# Designing a nanobody against a TIGR04540 family protein

The target is a TIGR04540 family protein from Bacillales.

Target sequence: MQVKMFYRTQREVGIIINQIVDAYWDEEICEKGLINQITRLYTNNKDRIYKGNEFTTVLKQQCGKRRLEVVERIINMQQTKQSIHK

Starting nanobody, numbered sequentially along its chain: EVQLVESGGGLVQPGGSLRLSCAASGSLFSIQDIAWYRQAPGKGRELVAGITYRGSTNYADSVKGRFTISRDNAKNTLYLQMNSLRPEDTAVYYCAFSLGGGLFGGGYAYWGQGTLVTVSS

Folding the sequences together gives this model.
């Protein structure tokens, strides 16, 4: 699965999120692949994924609760690993 | 590749104790919801105990007060302490974990191969 660095729209990002998460659930990509692709997607498309501390409305509607739970847990894990005790 | 390996099963007398372990591979253990299920011969698989990635636990009514689920994220290991065992606890015990919330009501989950617990006099 190829994931571009940047996407133009929230809808495009949502399609990619669905593809990545579904590929993980179908065992087509491994844990490292899931982490790397979600992290890359988030890092380069933050404003299409989050508005403040919530997912955008487009993503909520397009991806659904279960897929976004996967995304959120990975993003939070990566932010904790970058561990900033500020 | 995620692998789950249960251990600690065996034969025990009623009233006895066992401690089950589930060793997991992979880097996502700390963000998984994790559970023990069991399947008695000729019966369906049932939830025994679950623990969320934040540490919140739940138990089947039949095991409350007797079983304790715990996790050690540093060792990628899930535990089930089983006390006051009864013959009806006889089953193959499976650990399961999932990312995406399906574990406690179905959905996407990874399963171990199981460990047999036999409680008989």
């Amino acid at each position: 699965m190829q994931v571009k660095m940047f996407y133009r729209t929230q809808r495009e990002v949502g399609i990619i999120i669905n593809q990545i998460v579904d590929a993980y659930w179908d065992e087509e990509i491994c844990e490292k692949g899931l982490i790397n692709q979600i992290t890359r997607l988030y890092t380069n498309n933050k404003d299409r994924i989050y508005k403040g501390n919530e997912f955008t409305t487009v993503l909520k509607q397009q991806c659904g609760k279960r897929r976004l739970e996967v995304v959120e847990r990975i993003i939070n894990m990566q932010q904790t690993k970058q561990s900033i005790h500020k | 590749e995620v692998q789950l390996v249960e251990s600690g099963g065996g034969l025990v007398q009623p009233g006895g104790s066992l401690r089950l372990s589930c060793a997991a591979s992979g880097s996502l253990f700390s963000i998984q919801d994790i559970a023990w299920y069991r399947q008695a011969p000729g019966k369906g698989r049932e939830l025994v105990a679950g623990i969320t990635y934040r540490g919140s636990t739940n138990y089947a009514d039949s095991v409350k007060g007797r079983f304790t689920i715990s996790r050690d994220n540093a060792k990628n290991t899930l535990y089930l302490q089983m006390n006051s065992l009864r013959p009806e606890d006889t089953a193959v015990y499976y650990c399961a974990f999932s990312l995406g919330g399906g574990l406690f009501g179905g959905g996407y989950a990874y399963w171990g191969q199981g460990t047999l617990v036999t409680v008989s006099s």

All structures and binding outcomes here are computed predictions, not laboratory measurements.

## CDR3 position 99 and the CDR1 loop

Following the edit of leucine 99 to valine, the binder is predicted to bind the target less tightly. In the parent sequence, the binder's Leu99 rests against the target's Val70 and Arg73, and its backbone hydrogen bonds to the target's Trp25. Valine is shorter and may fill this space less well here, but the variant has no reliable pose to confirm that. The edit is dropped.

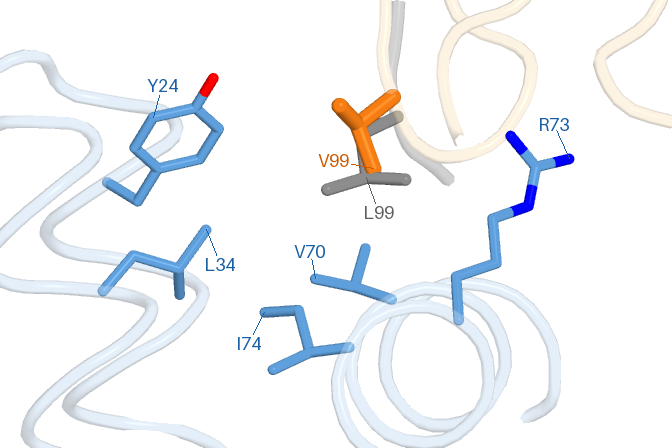
Leucine 99 to valine, with the old side chain gray, the new one orange, and target residues including Tyr24, Val70 and Arg73 blue. Only one of the repeated predictions is pictured each time, with dashes for its possible hydrogen bonds; some don't hold up in repeat predictions, and the text doesn't count them.

The variant combining glutamine 32 to alanine, leucine 99 to valine and tyrosine 108 to arginine is expected to roughly keep the affinity of the parent sequence. In CDR3, Tyr108 only leans on the target's Trp25, whereas Arg108 lies along the target's Tyr24, Trp25 and Glu27 and hydrogen bonds to the backbone of Tyr24 and Ile29. Ala32 in CDR1, like the glutamine, hardly meets the target. Val99 retains only the contact with the target's Val70, and the binder's Leu28 leaves the target's Met77. Gains and losses may cancel, and the parent sequence stays.

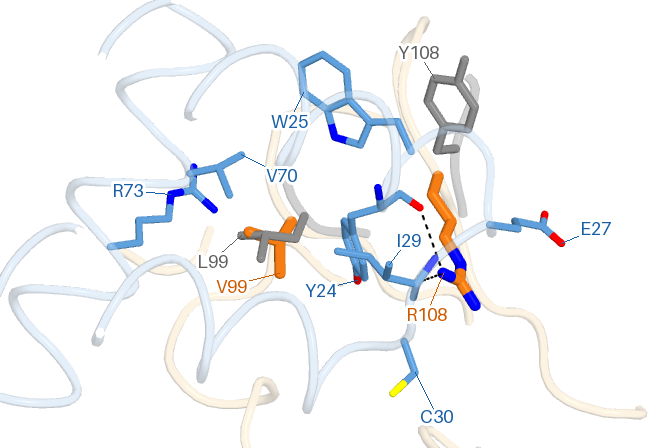
Tyrosine 108 to arginine and leucine 99 to valine near the target's Tyr24, Trp25, Glu27 and Val70, with the old binder overlaid on the new pose.

For leucine 28 to isoleucine with threonine 52 to aspartate, predicted binding is about steady. Ile28 in CDR1 covers the same target residues as leucine (Glu31, Ile35 and Met77), though its backbone no longer hydrogen bonds to Glu31. Position 52 in CDR2 makes no lasting contact either way. Neither edit is adopted.

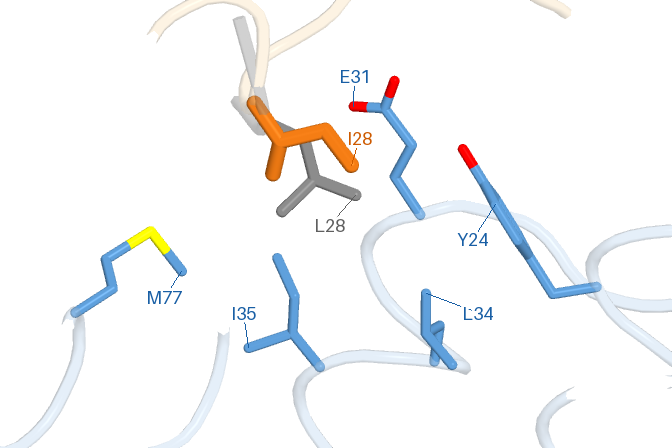
Leucine 28 to isoleucine beside the target's Glu31, Ile35 and Met77.

## The loops around the target's Arg73 and Trp25

Following tyrosine 53 to threonine and leucine 99 to valine, the binder is predicted to bind less tightly. Both original side chains, Tyr53 from CDR2 and Leu99 from CDR3, lie against the target's Arg73. Shortening them could leave that arginine poorly enclosed, but the variant's placement is uncertain. Because the valine edit is also unfavorable alone, threonine cannot be judged separately, and the pair is discarded.

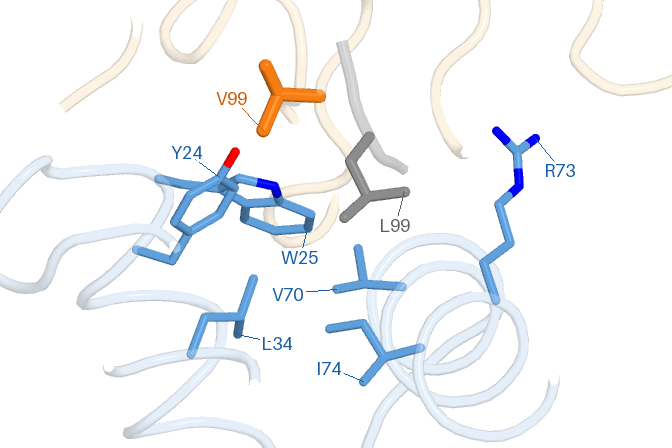
Leucine 99 to valine near the target's Trp25, Val70 and Arg73, with the variant overlaid on the earlier pose.

The variant with glutamine 32 to tyrosine, glycine 100 to glutamate and glycine 102 to glutamate is expected to lose affinity. In the parent sequence these positions only graze the target: Gln32 at Tyr24, Glu31 and Arg73, Gly100 at Trp25, Arg66 and Val70, and Gly102 at Arg66. Glutamates near arginines might seem attractive, but replacing glycine adds bulk and restricts the backbone shapes CDR3 can take. No dependable complex emerges to test this explanation, and the edits are left behind.

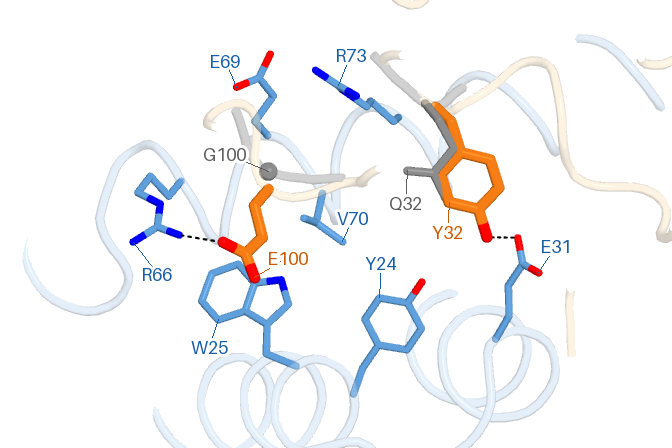
Glycine 100 to glutamate and glutamine 32 to tyrosine, with the target's Trp25, Glu31, Arg66, Glu69 and Arg73.

For serine 27 to leucine, leucine 99 to valine and tyrosine 108 to arginine, predicted binding is lower. The backbone of the binder's Ser27 originally hydrogen bonds to the target's Glu31, while the new design has no well-defined pose. The two CDR3 edits were tolerated alongside Ala32, so either adding Leu27 or retaining Gln32 may matter. The parent sequence is unchanged.

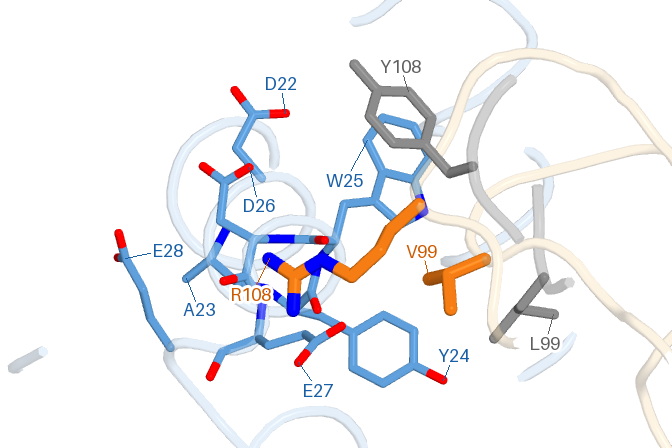
Leucine 99 to valine and tyrosine 108 to arginine, overlaid on the earlier pose, with the target's Asp22 through Glu28.

Following tyrosine 53 to asparagine, serine 98 to glycine and tyrosine 108 to proline, the binder is modelled to bind less tightly. The edits remove the rings that meet the target's Arg73 and Trp25, respectively at positions 53 and 108; Ser98 has no persistent contact. Glycine loosens a backbone and proline constrains it, so CDR3 may also change shape. The pose is too uncertain to separate these effects, and nothing is kept.

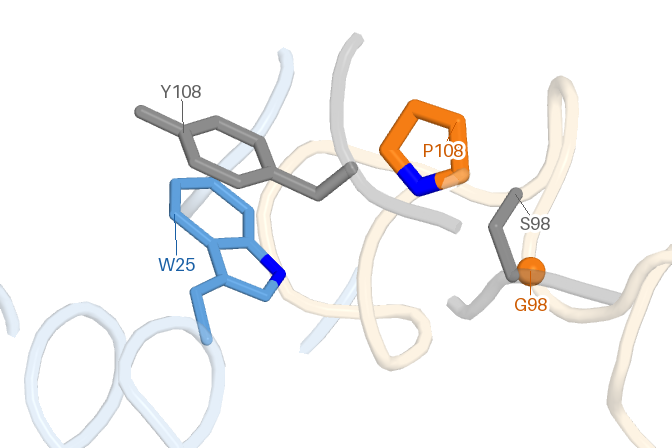
Tyrosine 108 to proline and serine 98 to glycine near the target's Trp25, with the variant overlaid on the earlier pose.

## CDR1 and CDR3 between the target's Tyr24 and Met77

The variant with leucine 28 to isoleucine, glutamine 32 to alanine and tyrosine 108 to arginine is predicted to gain affinity. Arg108 again runs along the target's Tyr24, Trp25 and Glu27 and hydrogen bonds to the backbone of Tyr24 and Ile29. Arginine suits such a site because its long chain can lie against aromatic rings while its tip donates hydrogen bonds to carbonyl oxygens. Ile28 keeps the target's Glu31 and Ile35 but gives up Met77 and the hydrogen bond to Glu31, and Ala32 just brushes the target's Arg73. The new contacts center on position 108, although no design tests that edit alone. All three edits enter the parent sequence.

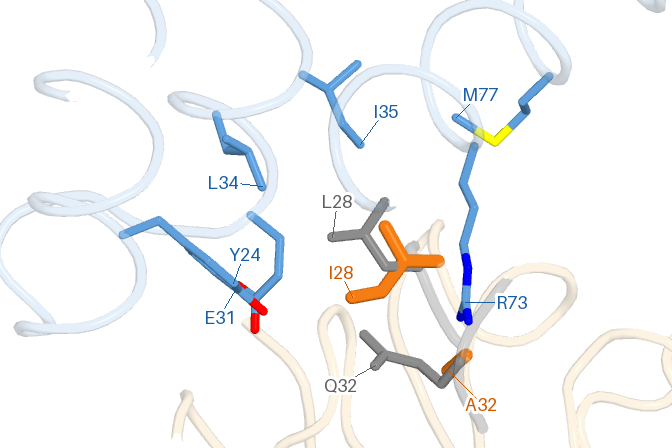
Leucine 28 to isoleucine and glutamine 32 to alanine, with the target's Tyr24, Glu31, Ile35, Arg73 and Met77.

For alanine 32 to arginine with arginine 108 to leucine, predicted binding is much lower. Leucine's side chain cannot donate the hydrogen bonds that Arg108 makes to the target's backbone, and Arg32 brings a positive charge close to the target's Arg73. Either could explain the loss, as the design cannot be placed reliably. Both edits are rejected.

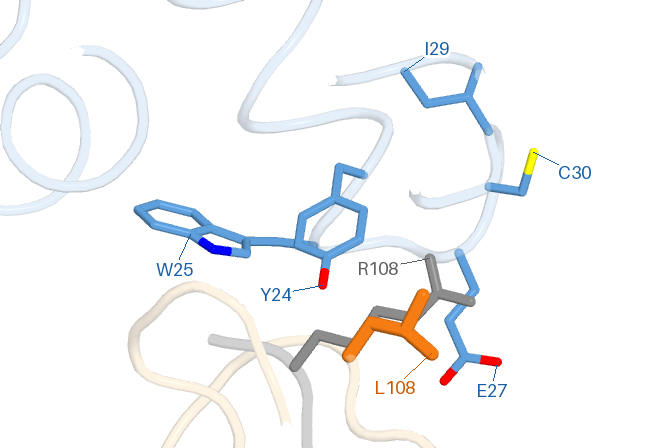
Arginine 108 to leucine beside the target's Tyr24, Trp25, Glu27 and Ile29.

Following isoleucine 31 to glutamine, the binder is expected to bind less tightly. Gln31 preserves the backbone hydrogen bond and the contact with the target's Arg73, but loses the target's Met77. The binder's Ile28 picks up Met77, while its Leu99 slips away from the target's Val70. This single edit suggests that a hydrophobic side chain suits the spot beside the methionine better than a polar amide does. Ile31 stays.

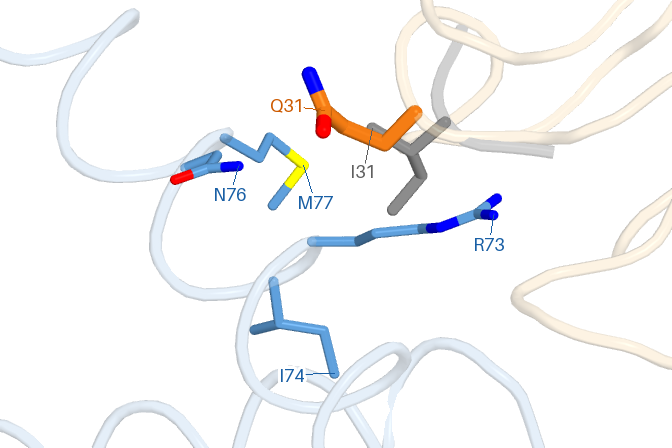
Isoleucine 31 to glutamine facing the target's Arg73, Ile74, Asn76 and Met77.

The variant with serine 30 to glycine and leucine 99 to valine is predicted to gain a great deal of affinity. Leu99 touches the target's Val70 and Arg73 in the parent sequence. Val99 instead sits against Tyr24 and Val70, and restores the backbone hydrogen bond to the target's Trp25. Gly30, like the serine, has no stable contact, but the neighboring Ile31 now reaches the target's Ile35. Valine was unfavorable in the starting sequence, so its value appears to depend on context: Gly30, the previously adopted edits, or both may let the loops settle differently. Both edits are carried forward.

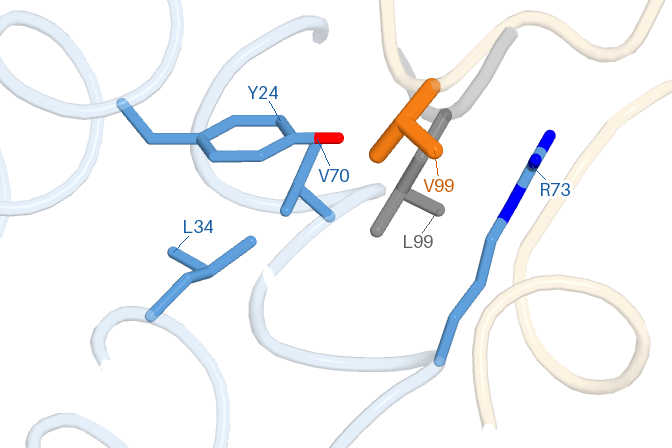
Leucine 99 to valine among the target's Tyr24, Leu34, Val70 and Arg73.

## Position 108 and the loop interiors

For serine 98 to alanine with arginine 108 to lysine, predicted binding is far lower. Ser98 only skims the target's Arg73, whereas Arg108 hydrogen bonds to the backbone of the target's Tyr24 and Ile29. Lysine keeps the charge but lacks arginine's flat, branched tip, suggesting that charge alone is insufficient. With no trustworthy pose, the loss of the serine hydroxyl remains another possible cause. The parent sequence stands.

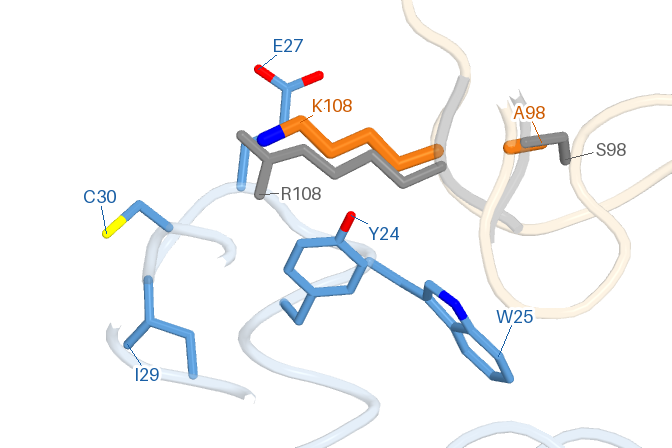
Arginine 108 to lysine and serine 98 to alanine, with the target's Tyr24, Trp25, Glu27 and Ile29.

Following glycine 100 to methionine and arginine 108 to proline, the binder is predicted to bind much less tightly. Proline cannot reproduce the reach or hydrogen bonding of Arg108, and methionine adds bulk where Gly100 passes close to the target's Trp25 and Val70. The resulting complex is poorly defined, so neither edit can be singled out, and neither is retained.

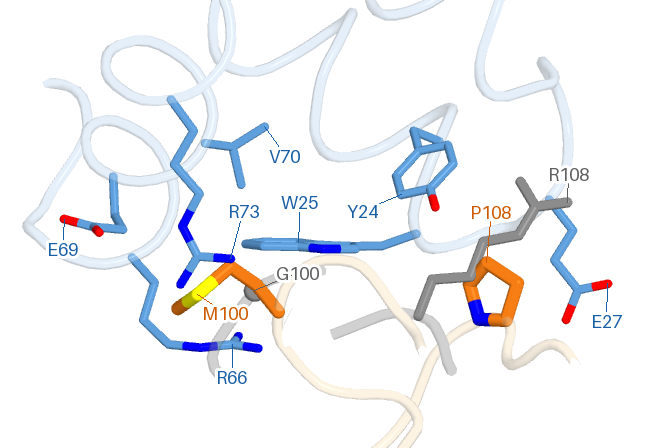
Arginine 108 to proline and glycine 100 to methionine, with the target's Tyr24, Trp25, Glu27 and Val70.

The isoleucine 34 to glutamine variant is expected to gain affinity. Neither side chain at this CDR1 position stays in contact with the target, so the contacts do not explain the result. An indirect effect on loop shape is possible. Gln34 joins the parent sequence.

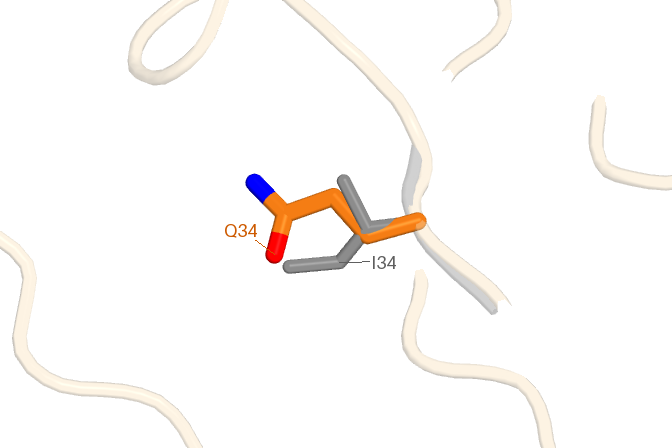
Isoleucine 34 to glutamine, with no target residue close enough to be drawn.

## The aromatic positions of CDR2 and CDR3

For serine 27 to asparagine, glycine 106 to threonine and tyrosine 110 to phenylalanine, predicted binding is much lower. In the parent sequence, Tyr110 lies against the target's Tyr24 and hydrogen bonds to it; Phe110, lacking the hydroxyl, meets the target's Glu31 instead. The backbone hydrogen bond from Gly106 to the target's Arg66 fades to a faint contact with Thr106. Asn27 sits more firmly on the target's Ile35 than serine does, but this apparently cannot offset the CDR3 losses. The edits are dropped.

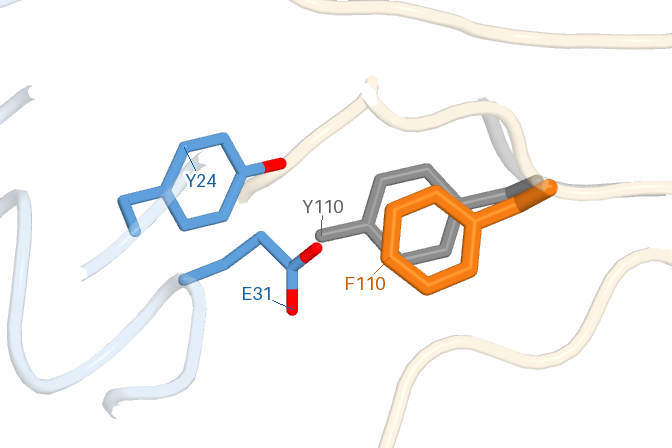
Tyrosine 110 to phenylalanine near the target's Tyr24 and Glu31.

Following tyrosine 53 to lysine, the binder is modelled to bind far less tightly. The ring of Tyr53 lies against the target's Arg73, and lysine replaces it with a flexible chain of the same charge as the arginine. The variant's pose is unresolved, but the threonine and asparagine designs also fared poorly, so loss of the ring is a plausible common cause, with repulsion perhaps adding to it here. Tyr53 remains.

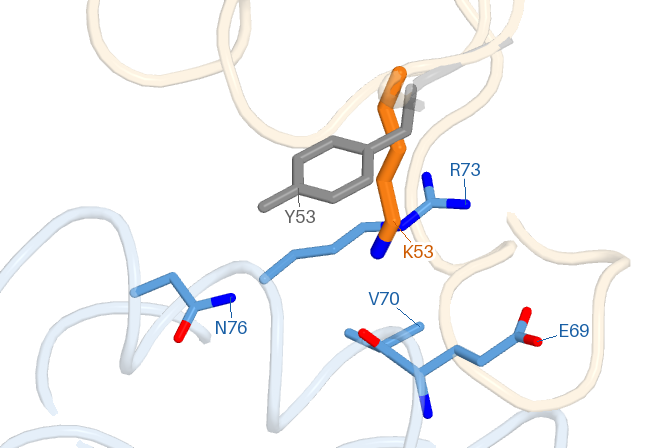
Tyrosine 53 to lysine, overlaid on the earlier pose, with the target's Glu69, Val70, Arg73 and Asn76.

The variant with serine 27 to asparagine, glycine 100 to phenylalanine and tyrosine 110 to phenylalanine is predicted to lose much of its affinity. It removes the Tyr110 hydroxyl and puts a large ring where Gly100 skirts the target's Trp25, Arg66 and Val70; Ser27 only grazes the target's Ile35 and Met77. No convincing pose is found. Crowding at position 100 would fit the glutamate and methionine designs too, but the other two edits here also appeared in an unfavorable design. None is adopted.

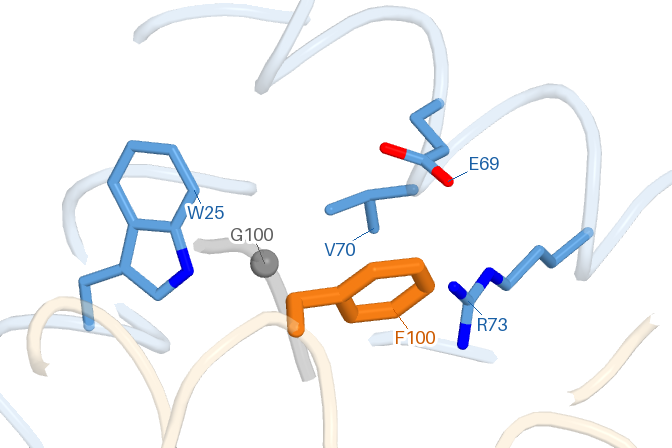
Glycine 100 to phenylalanine near the target's Trp25, Glu69, Val70 and Arg73.

## What the target wants from a binder

The best design carries Ile28, Gly30, Ala32, Gln34, Val99 and Arg108. It is predicted to bind far better than the starting nanobody, with a confidently modelled interface.

Final sequence: EVQLVESGGGLVQPGGSLRLSCAASGSIFGIADQAWYRQAPGKGRELVAGITYRGSTNYADSVKGRFTISRDNAKNTLYLQMNSLRPEDTAVYYCAFSVGGGLFGGGRAYWGQGTLVTVSS

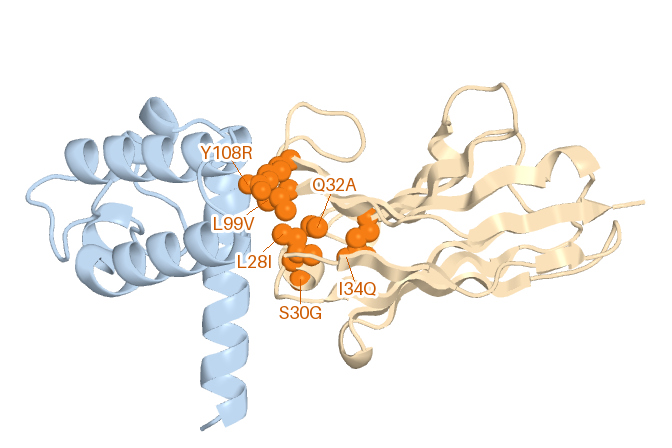
The final complex, with the target pale blue, the binder pale orange and side chains that differ from the start as orange spheres.

Around the target's Tyr24 and Trp25, the predictions favor arginine at binder position 108, to bond with the target's backbone, and tyrosine at 110, to pair with Tyr24. Position 99 takes a hydrophobic side chain against the target's Val70, with valine favored only in company with the other adopted edits.

Around the target's Arg73, they favor hydrophobic Ile31, which also covers the target's Ile35, Ile74 and Met77, and aromatic Tyr53. These two have the support of single edits. The binder's Asp33 and Arg54 form salt bridges with the target's Arg73 and Glu72, and its Val2 and Ile28 rest on the target's Glu31, though none of these is tested alone.

The predictions argue against a polar amide at position 31 and lysine at 53. More tentatively, since the evidence comes from combined edits, they disfavor replacing Arg108 even with lysine, removing the Tyr110 hydroxyl, enlarging Ala32, or adding side chains at Gly100, Gly102 and Gly106. They also favor keeping Gly30 and Gln34, although neither makes lasting contact with the target.